# Minibinder mutations on a flavodoxin surface

The binder covered a helical patch of exposed aromatic and aliphatic side chains, together with neighbouring loops rich in glycine and serine. This surface belonged to a flavodoxin from Bacillota.

Target sequence: MKRAVIYYSLSGNTEKYAKDLAHEIGADLIKIKMKNPLPNVKWKQFLIGGRQAIFHEKPEIEHLSQNMDQYDEIIIGTPIWAGQAASPINTVLERKEIAEKATAVFTLSGSGNNTKCAARLRKELPNLKTVSSFVDMNNETAKENPEKLRELVKEIQNGEK

Starting binder, 63 residues: DDEDEEAEEFLEFIKNNPEALEVFEAFLEDGKENEGAADELFRNKEGREEFLQLLKDYKELNQ

Computed backbone of the complex, before any changes:
């Protein structure tokens, strides 16, 4: 079983858990980078990111150099922007070879609410089995994230056999 | 200050417009840090204009 964790991260919260997950399941770690990154101004990031998420935009991303045919399963990691996945995820999931292999998604949000995102991704990803919600590290309930990570690892590895 | 007044008036407009409020609440779902970004956005004339354009586009999408 060869796996990849493909993720986008703006503030580092998603990146932390993507690294931890990839280590636990022995997956390759693949970072999505926007060709045109969001401006380094908070209100502009808020406006542009929220707009892109609400309208399900597909911003250009840097080429993913890995051959996706080598992977049996893909795990998608994303922050929640305006109730949805971060917009670069939309661009990545246009690639059917990625979307068909996406079996798990984990999200990072301030509230822990990923209901709209999960509902949309379950419709778009034909083989999606699991969606997990982590809370950003500055929230008190983030202390529950390690157990959620262990549960996600178990769910992923149960599909191995 | 005039920008403080403009921001407050703009926020009242959003709160009294159900579709605008829906969009704004979605933007804030990500946590407390977004309240500060929203305040900065609404204190900025360009930001208010861009958010109004977003609301117009959103209305057309969901007509």
């Amino acid at each position: 079983m060869k796996r990849a964790v493909i993720y986008y991260s703006l503030s580092g919260n998603t990146e932390k858990y993507a690294k931890d997950l990839a280590h636990e399941i022995g997956a390759d770690l693949i970072k999505i980078k926007m060709k045109n990154p969001l401006p380094n101004v908070k209100w502009k990031q808020f406006l542009i990111g929220g707009r892109q998420a609400i309208f399900h935009e597909k911003p250009e991303i840097e080429h993913l150099s890995q051959n996706m045919d080598q992977y049996d399963e893909i795990i998608i990691g994303t922050p929640i922007w305006a109730g949805q996945a971060a917009s670069p995820i939309n661009t990545v999931l246009e690639r059917k070879e990625i979307a068909e292999k996406a079996t798990a998604v984990f999200t990072l949000s301030g509230s822990g609410n990923n209901t709209k995102c999960a509902a949309r991704l379950r419709k778009e990803l034909p083989n999606l089995k699991t969606v997990s919600s982590f809370v950003d590290m500055n929230n008190e309930t983030a202390k529950e994230n390690p157990e959620k990570l262990r549960e996600l690892v178990k769910e992923i590895q149960n599909g191995e056999k | 200050d005039d920008e403080d007044e403009e921001a407050e008036e703009f926020l009242e407009f959003i709160k009294n417009n159900p579709e605008a409020l829906e969009v704004f609440e979605a933007f804030l779902e990500d946590g407390k840090e977004n309240e500060g970004a929203a305040d900065e956005l609404f204190r900025n004339k360009e930001g208010r204009e861009e958010f109004l354009q977003l609301l117009k586009d959103y209305k057309e999408l969901n007509q």

Binder helices 2 to 4 lay across target Trp43, Phe46, Leu47, Ile54 and Phe55, while the loop after helix 2 met target Gly110 and Ser111. This design was the first reference, meaning the best design so far. All structures and binding effects here, however plausible, were computed rather than measured.

## Asn34Ser/Ala37Val/Asn44Trp

Asn34Ser/Ala37Val/Asn44Trp: predicted binding deteriorated sharply versus the reference. Binder Asn34 and Ala37 had rested against target Phe46, and binder Asn44 against target Trp43. The mutant could not be placed reliably. Valine and tryptophan may have crowded these rings, but no single mutation could be blamed.

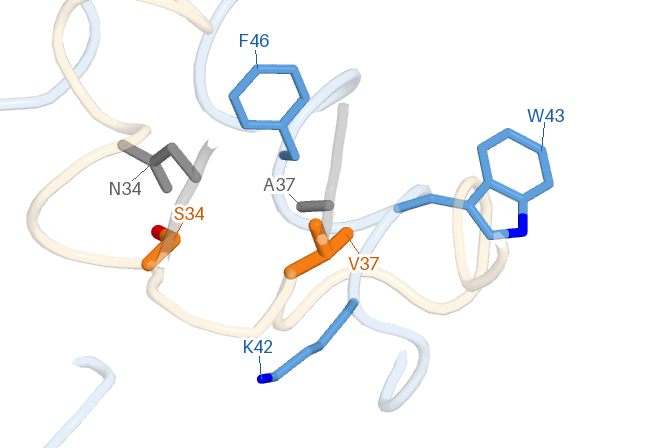
Ala37Val and Asn34Ser overlaid on the reference pose, with old side chains gray, new ones orange, and target Lys42, Trp43 and Phe46 blue. These views use one predicted model apiece and draw its polar contacts as dashes; the text follows the consensus of the predictions, so the two can differ.

## Glu46Asn

Glu46Asn was likely a major setback. Binder Glu46, in helix 4, had lain against target Trp43, and with asparagine no dependable complex emerged. The glutamate's reach, its negative charge or both may have mattered.

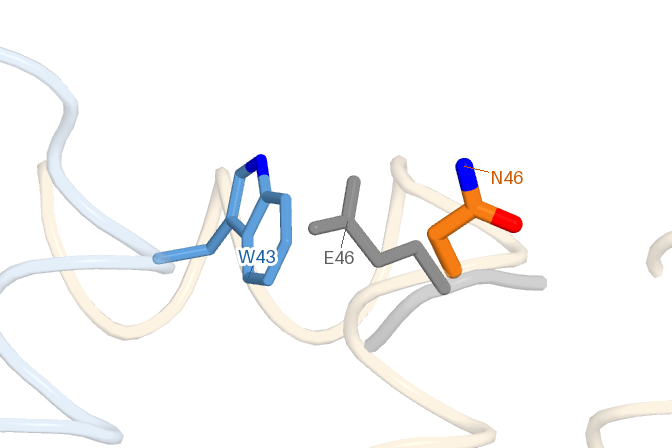
Glu46Asn overlaid on the reference pose beside target Trp43.

## Leu41Met

The model suggested that Leu41Met left affinity higher than before. Like leucine, methionine in binder helix 3 nestled among target Trp43, Phe46 and Leu47. Elsewhere, binder Glu46 gained a salt bridge to target Lys44, and binder Glu29 came against target Lys116. The flexible, unbranched chain perhaps let the surfaces settle together more closely. This mutant became the reference.

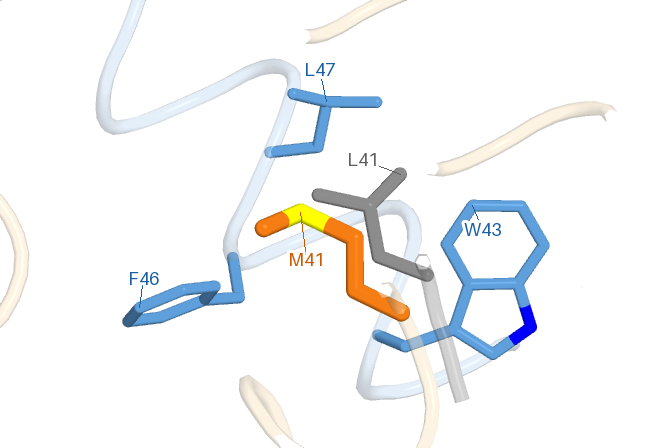
Leu41Met with target Trp43, Phe46 and Leu47.

## Ala38Asp

Ala38Asp: computed binding fell far below the reference. The methyl group of binder Ala38 had sat against target Phe46, and the mutant found no convincing placement. Pressing a carboxylate against that ring would probably strip away its water without supplying a polar partner.

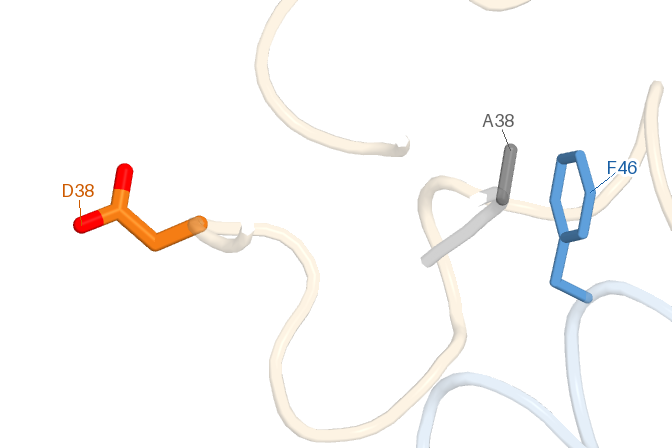
Ala38Asp superimposed on the reference pose near target Phe46.

## Gln53His/Leu54Tyr/Leu61Met

Gln53His/Leu54Tyr/Leu61Met was likely a large step backward. In binder helix 4, Gln53 had only grazed target Arg51, Leu54 had contacted target Arg51 and Phe55, and Leu61 had also met that phenylalanine. The mutant's pose was uncertain. Tyrosine may have been too bulky, although its effect was not isolated.

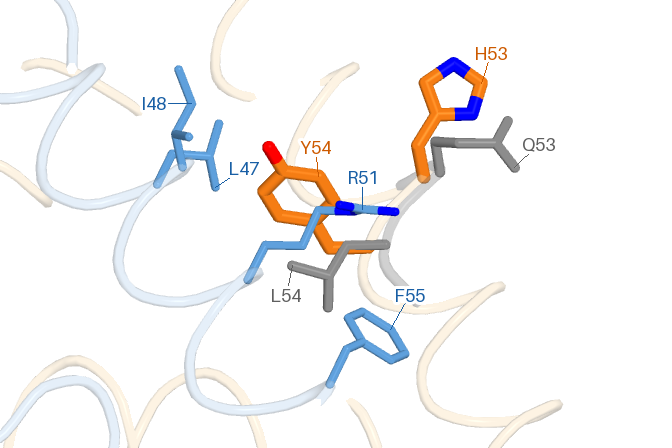
Leu54Tyr and Gln53His with target Leu47, Ile48, Arg51 and Phe55.

## Met41Tyr

The model suggested that Met41Tyr left affinity much lower. No trustworthy arrangement replaced the fit of binder Met41 among target Trp43, Phe46 and Leu47. Since this site accepted leucine and preferred methionine, it seemed to suit a pliable nonpolar chain better than a broad ring bearing a hydroxyl.

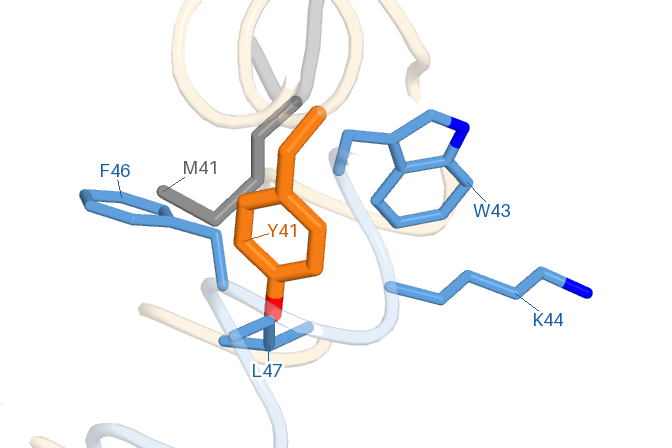
Met41Tyr overlaid on the reference pose with target Trp43, Lys44, Phe46 and Leu47.

## Glu33Asn

Glu33Asn: predicted binding held roughly steady. Binder Glu33 had been near the like charge of target Asp136, whereas asparagine merely brushed target Asn138. Binder Asp30 gained a hydrogen bond to the backbone of target Gly110, but lost one to the backbone of target Ala82, along with its contact with target Trp81. Gains and losses may have cancelled, and Glu33 was retained.

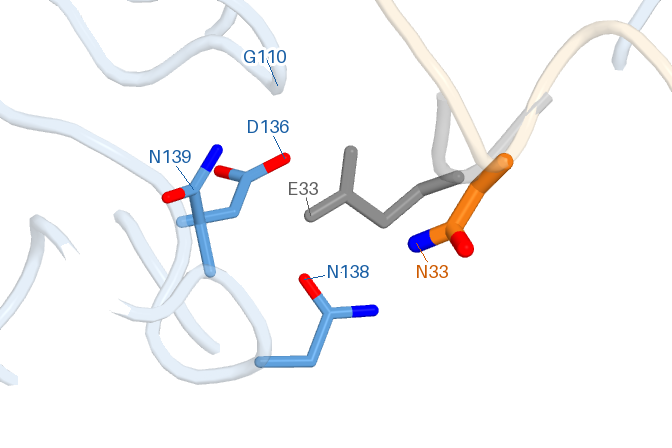
Glu33Asn with target Gly110, Asp136, Asn138 and Asn139.

## Leu28Glu

Leu28Glu was likely a setback. Binder Leu28 had skimmed target Phe46, while glutamate made no lasting contact. Binder Ala26 and Phe27 picked up target Ala82, and binder Glu33 hydrogen-bonded to target Ser11. However, binder Glu29 lost its packing and salt bridge with target Lys116, and binder Asp30 its main-chain hydrogen bond with target Ser111. The cost therefore appeared to arise in the adjacent loop.

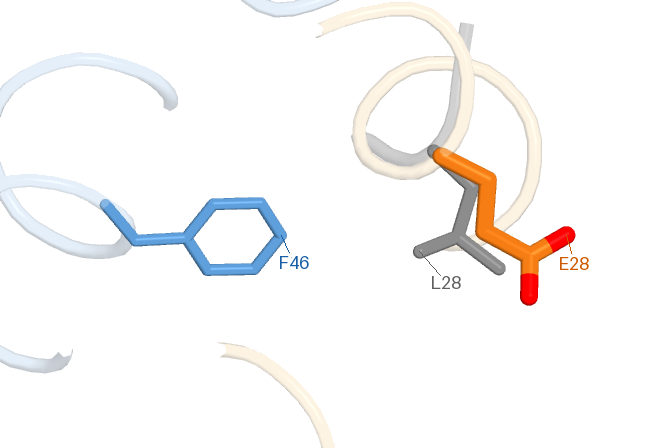
Leu28Glu beside target Phe46.

## Glu29Phe

The model suggested that Glu29Phe greatly reduced affinity. Binder Glu29 had formed a salt bridge with target Lys116 and a backbone hydrogen bond to target Ser111. Phenylalanine kept only a glancing contact with that serine, and binder Asp30 lost its main-chain bond to it. An uncharged ring was apparently a poor match for this polar edge.

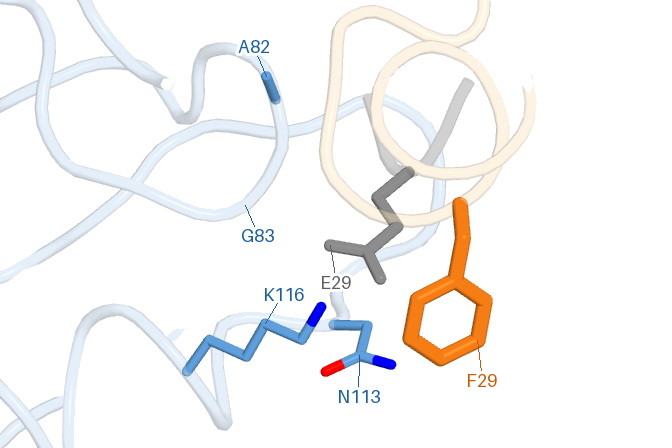
Glu29Phe with target Ala82, Gly83, Asn113 and Lys116.

## Glu46Met

Glu46Met: modelled binding deteriorated steeply. Binder Glu46 had both leaned on target Trp43 and paired with target Lys44, and the mutant gave no reliable complex. With both asparagine and the longer methionine faring badly, the missing negative charge was the simplest shared explanation.

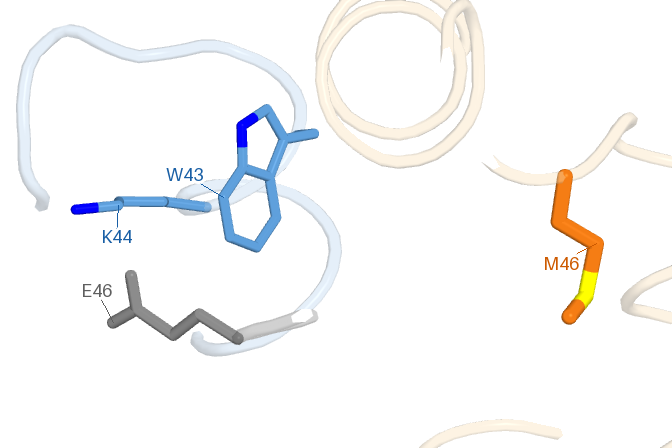
Glu46Met superimposed on the reference pose with target Trp43 and Lys44.

## Asp30Leu/Gly31Asn/Asp57Lys

Asp30Leu/Gly31Asn/Asp57Lys was likely a severe setback. Binder Asp30 had touched target Ile80 and Trp81 and hydrogen-bonded with the target backbone at Ala82, Gly110 and Ser111. Binder Gly31 had lightly met the latter two, while binder Asp57 had paired with target Arg51 and rested on target Phe55. The mutant's placement was unresolved. Leucine cannot make side-chain hydrogen bonds, asparagine restricts a loop more than glycine, and lysine repels arginine, so each could have contributed.

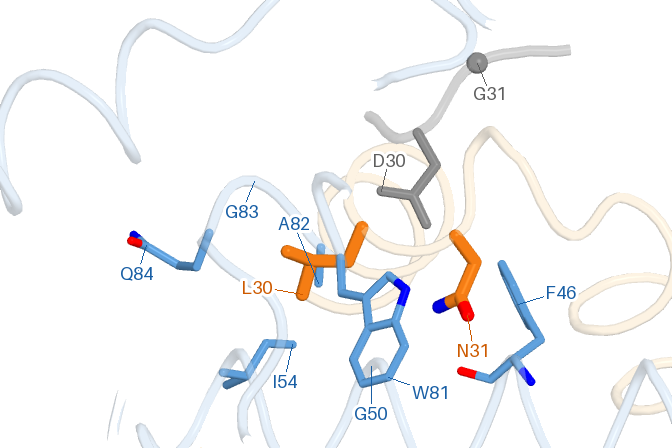
Asp30Leu and Gly31Asn overlaid on the reference pose, with target residues including Phe46, Trp81 and Ala82.

## Leu54Lys

The model suggested that Leu54Lys left affinity far lower. Binder Leu54 had lain against target Arg51 and Phe55, and lysine yielded no credible docking. A positive charge was probably unwelcome between an arginine and a nonpolar ring.

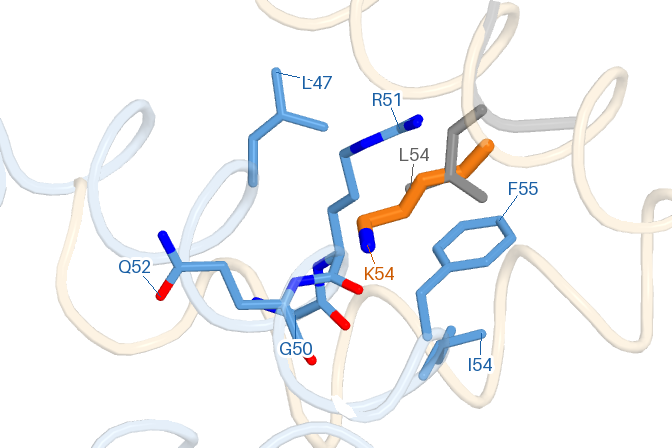
Leu54Lys laid onto the reference pose, with target residues including Leu47, Arg51 and Phe55.

## Leu54Ile

Leu54Ile: predicted binding improved over the reference. Isoleucine preserved the contacts with target Arg51 and Phe55 and also reached target Leu47. Its different branching plausibly refined the fit without lysine's charge or tyrosine's bulk. The new reference carried Leu41Met/Leu54Ile.

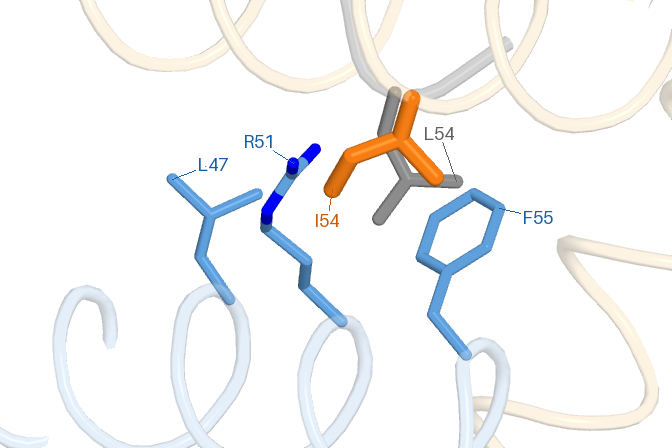
Leu54Ile with target Leu47, Arg51 and Phe55.

## Phe27Tyr/Ala37Gln/Asn44His

Phe27Tyr/Ala37Gln/Asn44His was likely a heavy loss. The binder shifted, and its Tyr27 kept target Phe46 and Gly50 but exchanged target Leu47 and Ile54 for Ala82. Binder positions 37 and 44 let go of target Phe46 and Trp43, respectively, and binder Phe51 and Ile54 left target Leu47. An added hydroxyl in a nonpolar site may have driven the shift, though the mutations were not separated.

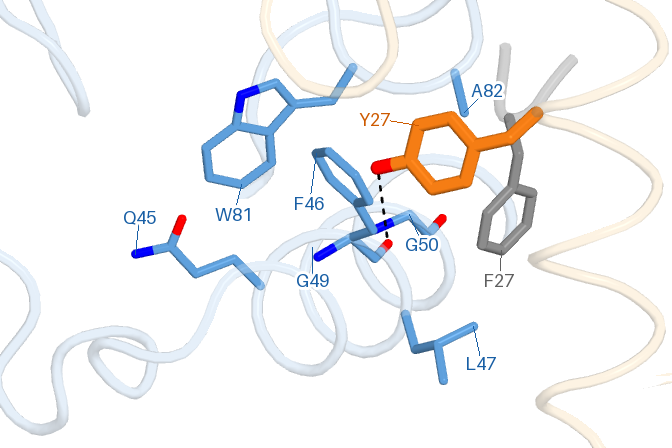
Phe27Tyr with target residues including Phe46, Leu47, Gly50 and Ala82.

## Glu9Lys/Leu28Val/Ala37Gln

The model suggested that Glu9Lys/Leu28Val/Ala37Gln raised affinity. Binder position 9 made no persistent target contact either way, and binder Val28 touched target Phe46 more lightly than leucine had. Binder Gln37 kept alanine's contact with that ring, reached target Lys42 and hydrogen-bonded to the backbone of target Trp43.

Binder Asp30 gained packing against target Ser109 and Gly110 and a hydrogen bond to target Ser111, while losing its main-chain bond with that glycine. Binder Phe51 parted from target Leu47. Gln37 was a plausible contributor, but it was never tested alone and had also appeared in the preceding mutant. All three mutations were carried forward.

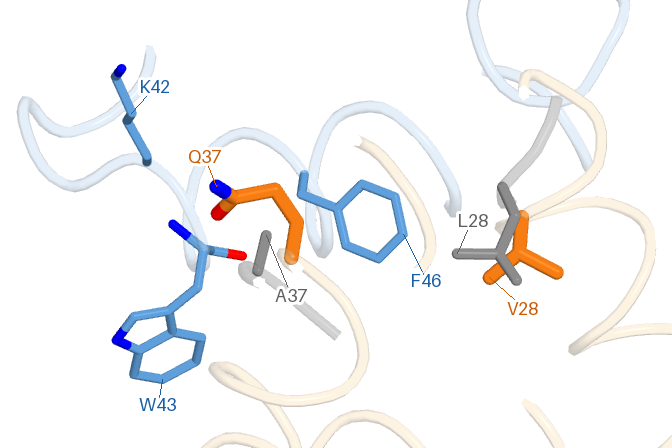
Ala37Gln and Leu28Val with target Lys42, Trp43 and Phe46.

## Glu29Lys/Asp30Tyr/Asp57Glu

Glu29Lys/Asp30Tyr/Asp57Glu: computed binding dropped far below the reference. Binder position 29 lost its salt bridge to target Lys116. Binder Glu57 stayed on target Phe55 but did not pair with target Arg51. Binder Tyr30 lay against target Ile80, Ala82, Gly83 and Asn113, with a main-chain bond to target Gly110 replacing aspartate's hydrogen bonds to target Gly110 and Ser111. Binder Glu33 also lost its bond to target Asn138. The new packing apparently could not offset these polar losses.

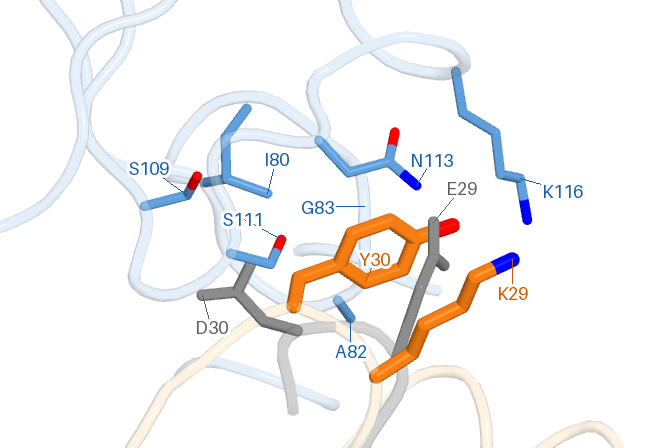
Asp30Tyr and Glu29Lys with target residues including Ile80, Ser111, Asn113 and Lys116.

## Glu9Lys/Leu28Val/Ala37Gln/Leu41Met/Leu54Ile

The best design combined these five mutations and was predicted to bind far better than the start, with a confidently modelled interface.

Final sequence: DDEDEEAEKFLEFIKNNPEALEVFEAFVEDGKENEGQADEMFRNKEGREEFLQILKDYKELNQ

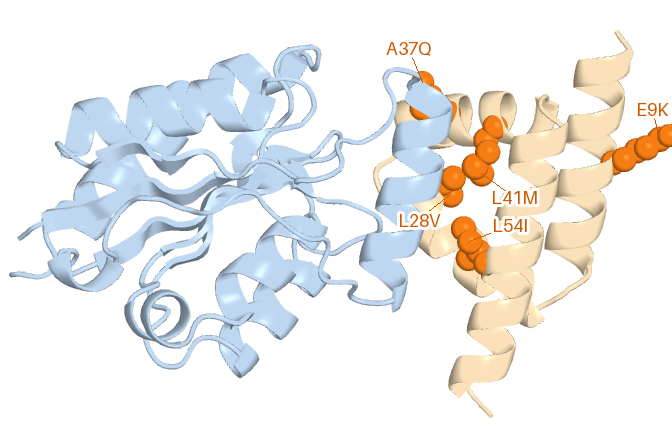
The final complex, with the target pale blue, the binder pale orange and the mutated side chains as orange spheres.

The predictions favored a closely fitted nonpolar centre over the target's helical patch. On the binder, this meant phenylalanine at 27, small alanine at 38, flexible methionine at 41 and isoleucine at 54, with Tyr58 and Leu61 covering target Phe55. At the rim, binder Gln37 could reach the target backbone.

Around that centre, they favored acidic binder residues: Glu29, Glu46 and Asp57 facing target Lys116, Lys44 and Arg51, respectively, and Asp30 hydrogen-bonding to the target loop at Gly110 and Ser111. They disfavored removing the binder's charge at 29 or 46, adding an acid at 28 or 38, and placing lysine at 54 or tyrosine at 41. Tyrosine at 27, 30 or 54 also looked unfavorable, though only on the evidence of combined mutations.